The target is the bacterial transcriptional regulatory protein AlgQ.

Target sequence: MHTLLIDDQVHSKALPDLITKLLTARQHSLILFQKLAALQQPSAPAAPVPHLLQRFRQTLVDYMALGLFEVFQALEDQPTDSPYRRARDLAQRGYARIARTTQAALAFHDRYDGDLSKVELAELSADLSQLGEQLAERIELEDRIVAAVRKSCDAIAA

Starting minibinder sequence: MRRRREEARRAMEEVLEEAARAGLPPEFRRIRRFVFKLFRRLEGRFPVFLKLLRLYLARKARRA

Here is the predicted structure of the unmutated complex.
């Protein structure tokens, strides 16, 4: 009795909570991204760009790792007849995009590690713009998965 | 191709063994199972996921 209900039922019930956790981590990363992008404008007020950049590097990696190792992991563990099958199928078709956008994020993370020169900071605006395009591609997939999970949750509750 | 696959497998097993020795949280078994599924499915792209896994596990160890 006790062994049959815990792992499988927890994965099925946990998906809405994992989605909330993902979207919270995403929002934290996007707030820092937008702050950094705004500080690249000539009229921007003085701000501790290296500190914000380090925070963004860490939250970006945390966001992407949470998405893969908690959300995609939970979807992959769904049973064949799961009500979350549509979300699982979307995730399974999206691994190339997840890999590509993860590579871009890790390249950014590595490039801006440590103490930075004025020359490296001068390249930051272009690097943020390029990373932003990759983030948009990842978010598009995530939003389709989120919508599928929420639709499945509505169907279960009905 | 076969040599590169074997090297990726060893790297994966090393990361997972280090995580096991660190006394990782209860969800580690599910993550380990998922990582083996990723390795089989995504051979050409697995190294990027392994790098992300190292960062993820390092953060979990610091918070534990």
């Amino acid at each position: 009795m006790h062994t049959l209900l815990i792992d499988d039922q927890v994965h099925s019930k946990a998906l809405p909570d994992l989605i909330t956790k993902l979207l919270t981590a995403r929002q934290h990363s996007l707030i820092l991204f937008q702050k950094l992008a705004a500080l690249q404008q000539p009229s921007a007020p003085a701000a501790p760009v290296p500190h914000l950049l380090q925070r963004f590097r860490q939250t970006l990696v945390d966001y992407m790792a949470l998405g893969l190792f908690e959300v995609f992991q939970a979807l992959e563990d769904q049973p064949t007849d799961s009500p979350y099958r549509r979300a699982r199928d979307l995730a399974q078709r999206g691994y190339a995009r997840i890999a590509r956008t993860t590579q871009a994020a890790l390249a950014f993370h590595d490039r801006y590690d440590g103490d930075l020169s004025k020359v490296e900071l001068a390249e930051l605006s272009a690097d943020l713009s390029q990373l932003g395009e990759q983030l948009a591609e990842r978010i598009e997939l995530e939003d389709r998965i989120v919508a599928a999970v929420r639709k499945s949750c509505d169907a279960i509750a009905a | 191709m076969r040599r590169r696959r074997e090297e990726a497998r060893r790297a994966m097993e090393e990361v997972l063994e280090e995580a096991a020795r660190a006394g990782l949280p209860p969800e580690f078994r599910r993550i380990r199972r998922f990582v083996f599924k990723l390795f089989r499915r995504l051979e050409g792209r697995f190294p990027v996921f392994l790098k992300l896994l190292r960062l993820y596990l390092a953060r979990k160890a610091r918070r534990a």

All structures and binding effects described here come from computation rather than measurement.

The first variant carries K51N in binder helix 3, where the lysine rests against target L106 and forms a salt bridge with target D110. It is predicted to bind the target less well than the parent sequence. Asparagine only grazes L106 and loses the salt bridge, suggesting that length and positive charge are useful here.

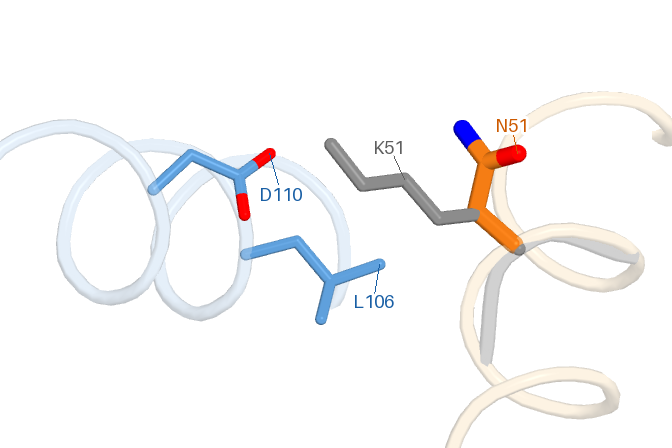
K51N near target L106 and D110, with the old side chain gray, the new one orange and target residues blue. Dashes in these pictures mark polar contacts in a single prediction; only those that persist from model to model count as bonds in the text.

L38E replaces a helix 2 leucine that lies against target Y95. The prediction is a large reduction in binding. No reliable bound arrangement emerges, probably because a carboxylate is costly to bury beside the aromatic ring.

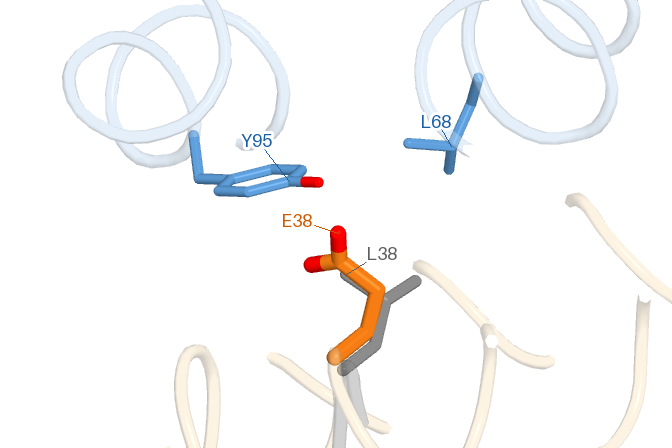
L38E overlaid on the parent pose, with target L68 and Y95.

E27R changes a binder loop residue that has no consistent target contact. The modelled result is a gain in affinity, and the variant becomes the parent sequence. Arginine lies along target E70 and hydrogen-bonds to its backbone and to target Q73, while binder I31 meets target F69. A long, positive hydrogen-bond donor plausibly suits this acidic edge better than glutamate.

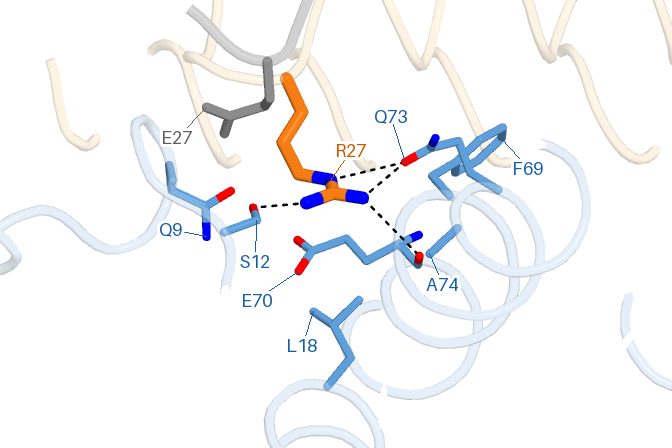
E27R with nearby target residues, including F69, E70 and Q73.

K37R alters a helix 2 lysine in contact with target E76. The variant is predicted to bind about as well as the parent sequence, which is retained. Arginine adds a salt bridge to E76, while binder I31 loses target F69. The bridge may add little because binder R41 already pairs with E76 in the starting design.

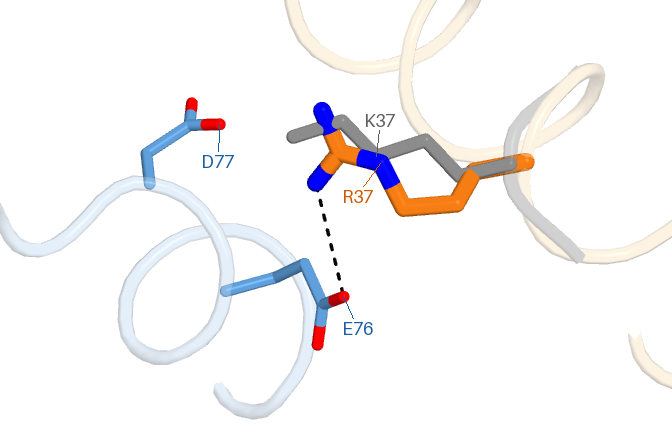
K37R beside target E76 and D77.

L52N replaces a helix 3 leucine nestled among target M64, A65, F69, T102 and L106. Computed binding falls sharply. The complex has no dependable geometry, consistent with a polar amide being unable to satisfy this largely hydrophobic pocket.

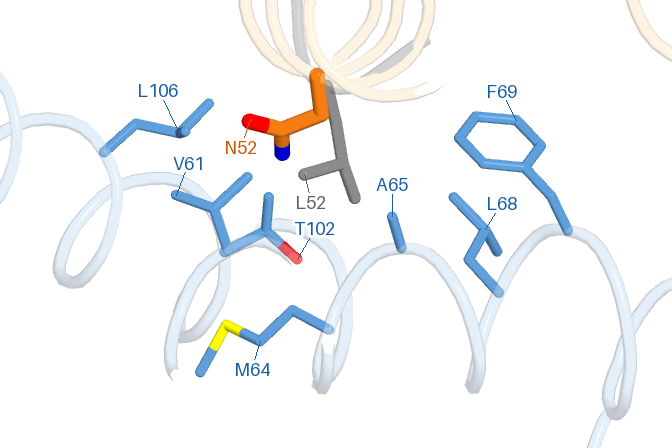
L52N overlaid on the parent pose, with target residues including M64, A65, F69, T102 and L106.

F49N removes a helix 3 ring that contacts target L68, I98 and A99. A large loss in affinity is predicted. Asparagine keeps only L68, and binder R45 and V48 also lose target A99. The ring probably both fills a nonpolar hollow and seats its neighbors.

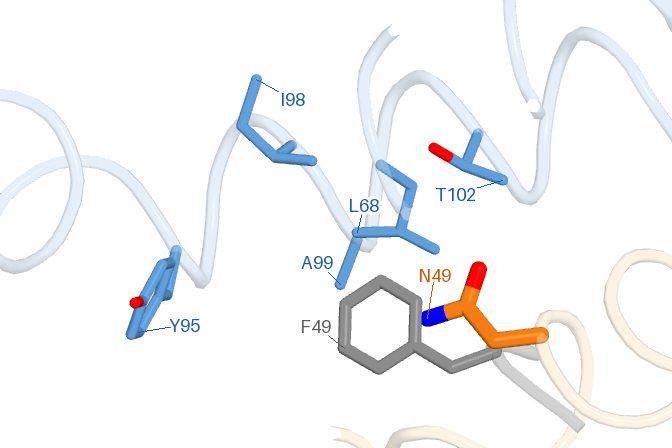
F49N with target L68, Y95, I98, A99 and T102.

P26Q changes a binder loop proline with no persistent target contact. The variant is modelled as a weaker binder than the parent sequence. Glutamine makes no steady contact either, and binder I31 loses target F69, although that also happens without penalty in K37R. Proline may instead help by stiffening the loop that presents R27.

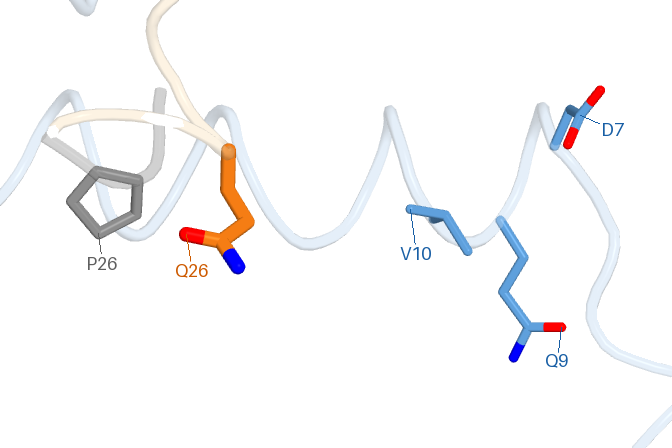
P26Q near target D7, Q9 and V10.

R27L replaces the loop arginine that engages target E70 and Q73. Predicted binding is greatly reduced. Leucine loses those interactions and merely brushes target D8, and a new salt bridge from binder R30 to D8 does not compensate. This supports a need for polar reach at position 27.

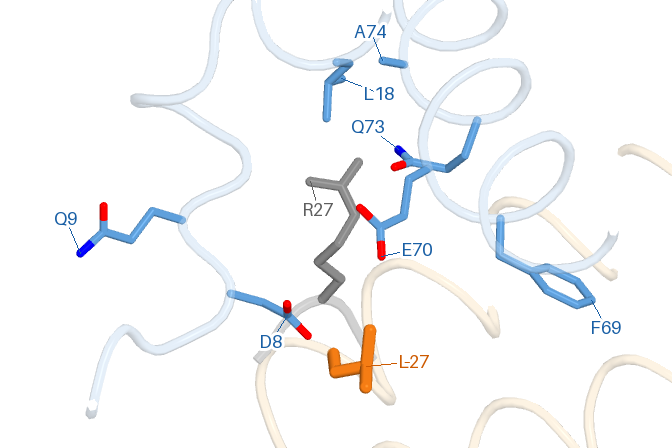
R27L with target residues including D8, E70 and Q73.

L55V shortens a helix 3 side chain that touches target V61. The computed effect is a loss in affinity. Valine still reaches V61, but farther away binder R27 and R30 lose their interactions with target Q73. The shorter, β-branched residue may shift the helix, though the local contacts do not settle the cause.

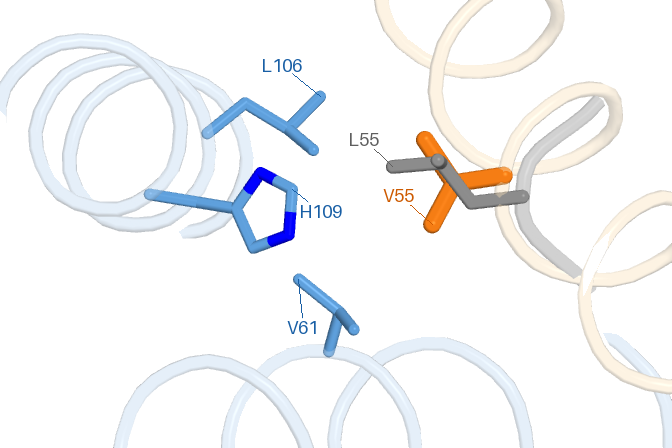
L55V with target V61, L106 and H109.

L42H changes a binder loop leucine lying against target Y95. The variant is predicted to bind better than the parent sequence and takes its place. Histidine keeps Y95, while binder I31 loses target F69 and binder F49 loses target I98. A polar aromatic ring may suit the edge of the tyrosine, but the contacts do not explain the gain.

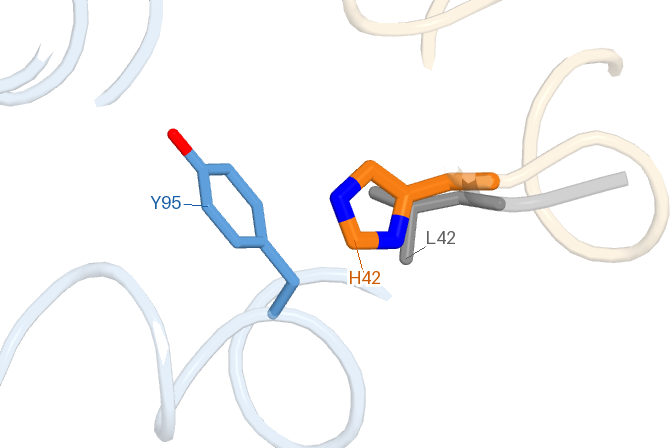
L42H beside target Y95.

The next variant combines A8N, K51R and K60V. Binder A8, in helix 1, has no steady target contact, and K51 engages target L106 and D110. Binder K60, in helix 3, pairs with target E70 but sits near the like-charged target K21. Together the substitutions enhance predicted binding, and all are carried forward. R51 preserves the lysine's interactions, N8 and V60 make no lasting contact, and binder R27 gains a hydrogen bond to the target F69 backbone. Relief of repulsion from K21 may outweigh the lost salt bridge, but no substitution can be credited individually.

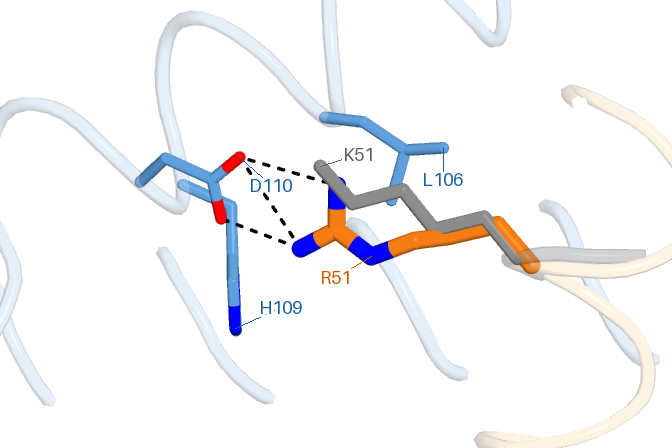
K51R with target L106, H109 and D110.

R9Q, P26E and R30A are introduced together. Binder R9 in helix 1 and P26 in the loop lack stable target contacts, while R30 in helix 2 skims target V10, Q73 and D77. The modelled loss in affinity is large. E26 gains contact with V10, Q9 remains unengaged, and binder R27 no longer lies along target E70. Losing the proline and making the binder less positive near acidic target residues could both contribute.

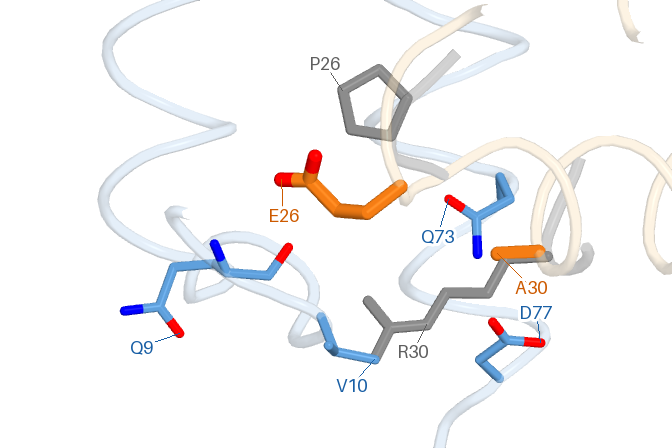
R30A and P26E with target Q9, V10, Q73 and D77.

R45L replaces a helix 3 arginine that lies across target A96 and A99. The variant is expected to bind less well than the parent sequence. Leucine keeps both contacts and adds target Y95, so the contacts do not account for the decline. Arginine may be preferable because it offers a nonpolar stem with a charged tip that can remain in solvent.

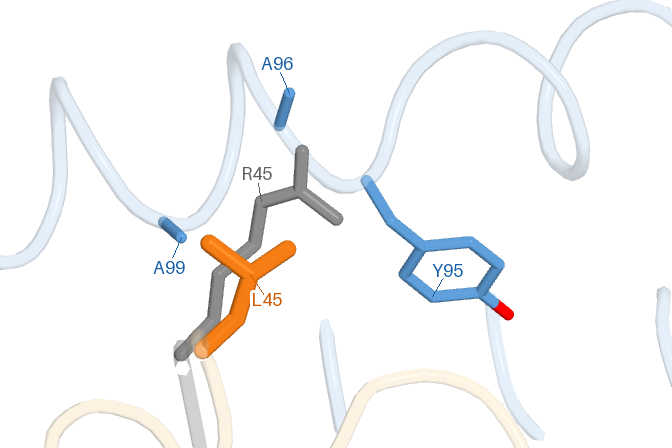
R45L with target Y95, A96 and A99.

V35M, R45L and Y56A form the next variant. Binder V35 in helix 2 just reaches target F69, and R45 covers target A96 and A99. Binder Y56 in helix 3 contacts target A65, F69 and E70, hydrogen-bonding to the last. Predicted binding drops steeply. M35 settles against F69 and L45 adds Y95, but A56 retains only glancing contacts, and binder R27 loses its hydrogen bonds. Since R45L alone costs less, removal of the tyrosine is a likely contributor, though it is not separated from V35M.

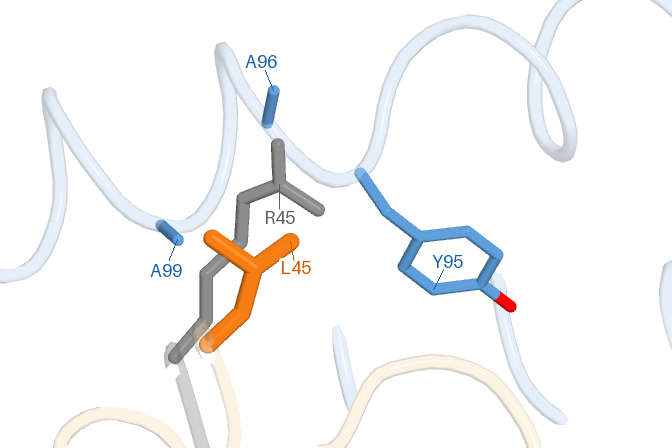
R45L in the combined variant, with target Y95, A96 and A99.

F34L, R51Q and L53S are made together. Binder F34 in helix 2 sits among target L68, F69, F72, Q73, E76 and Y95, while R51 engages target L106 and D110, and L53 touches target F69. A large loss in affinity is computed. No credible bound pose remains, plausibly because aromatic bulk, a salt bridge and nonpolar cover for F69 are removed at once. Their separate costs are unknown.

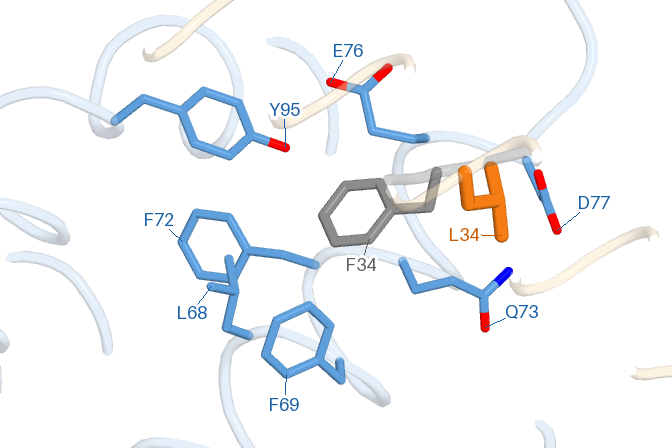
F34L overlaid on the parent pose, with target residues including L68, F69, F72 and Y95.

L50R changes a helix 3 leucine with no regular target contact. The variant is predicted to be a much weaker binder than the parent sequence. Arginine also stays clear of the target, and binder R27 loses its hydrogen bond to the target F69 backbone. An indirect effect is likely, perhaps a charge disturbing the packing between the binder's own helices.

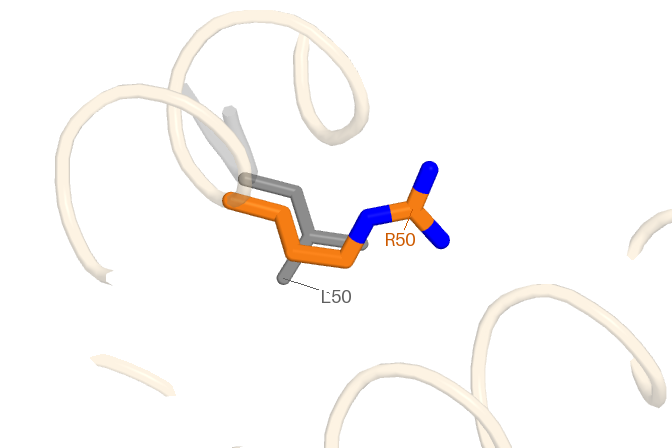
L50R, with no target residue close enough to be drawn.

R27I, R30L and R33V replace arginines in the binder loop and helix 2. R27 engages target F69, E70 and Q73, R30 lightly touches target V10, Q73 and D77, and R33 forms a salt bridge with D77. The combination reduces predicted binding. I27 and V33 make no sustained contact, and L30 remains marginal. As with R27L, nonpolar side chains appear poorly matched to this polar, acidic surface.

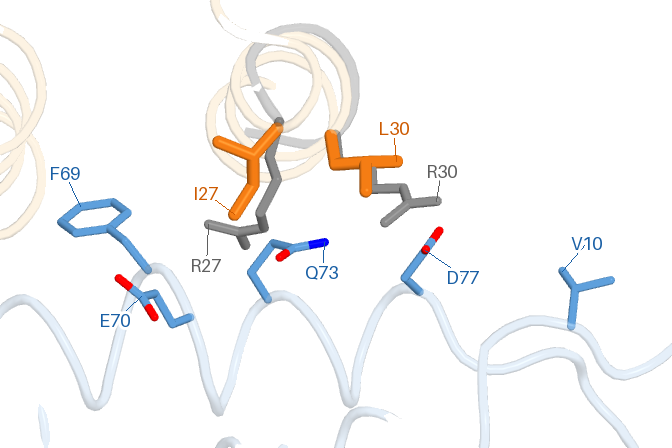
R27I and R30L with target V10, F69, E70, Q73 and D77.

V35M, R45E and L57R are combined next. Binder V35 grazes target F69, R45 covers target A96 and A99, and L57 in helix 3 has no steady target contact. The modelled outcome is a loss in affinity. M35 contacts F69, E45 keeps both alanines and R57 stays unengaged, but binder R27 loses its interactions with target F69, E70 and Q73. R27 also loses its hydrogen bonds in the other V35M variant, so added bulk at 35 may displace the loop, although this is not tested alone.

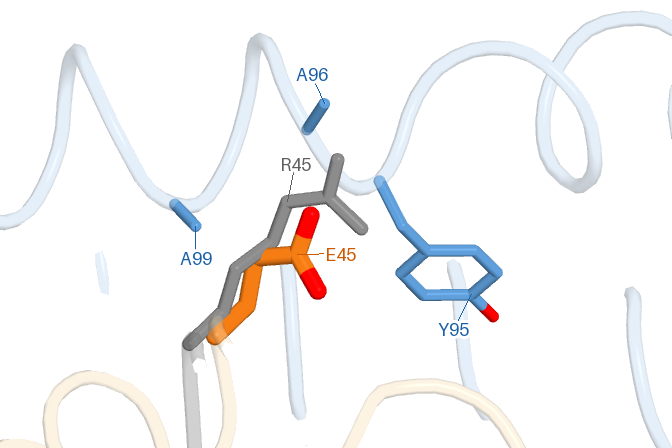
R45E with target Y95, A96 and A99.

L52K replaces the helix 3 leucine enclosed by target M64, A65, L68, F69 and T102. The variant is predicted to bind far more weakly than the parent sequence. As with L52N, no well-defined complex results, suggesting that this pocket accepts neither a polar amide nor a buried charge.

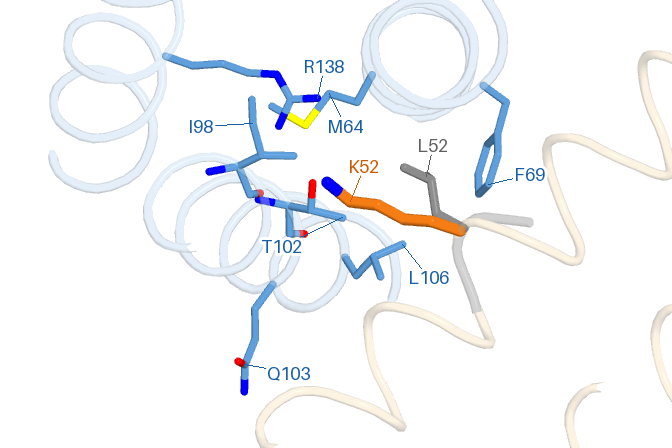
L52K overlaid on the parent pose, with target residues including M64, F69, T102 and L106.

The best design carries A8N, E27R, L42H, K51R and K60V. It has a confidently modelled interface and is predicted to bind far better than the starting design.

Final sequence: MRRRREENRRAMEEVLEEAARAGLPPRFRRIRRFVFKLFRRHEGRFPVFLRLLRLYLARVARRA

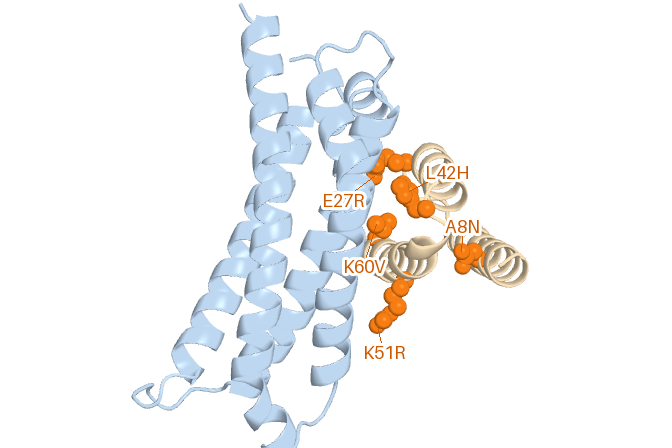
The final complex, with the target pale blue, the binder pale orange and side chains that differ from the start as orange spheres.

The predictions favor a hydrophobic center over target M64, A65, L68, F69 and Y95. Binder L38, F49 and L52 need nonpolar side chains, and the polar or charged replacements tried there are very costly. F34 and Y56 contribute broad aromatic contacts and L53 covers target F69, though these are changed only in combinations. Leucine is preferred to valine at binder position 55, histidine to leucine at 42, and arginine to leucine at 45.

Around this center, the predictions favor long, positive side chains facing the target's acidic residues. Binder R27 has the clearest support, reaching target E70 and Q73, and lysine or arginine at 51 pairs with target D110. Binder R33, R41 and R59 pair with target D77, E76 and D62, respectively, while a further bridge to E76 brings no evident benefit. The changes to avoid are burying polar groups in the center, making the arginine-rich edge nonpolar, and replacing binder P26 or L50, which appear to matter despite having no steady target contact.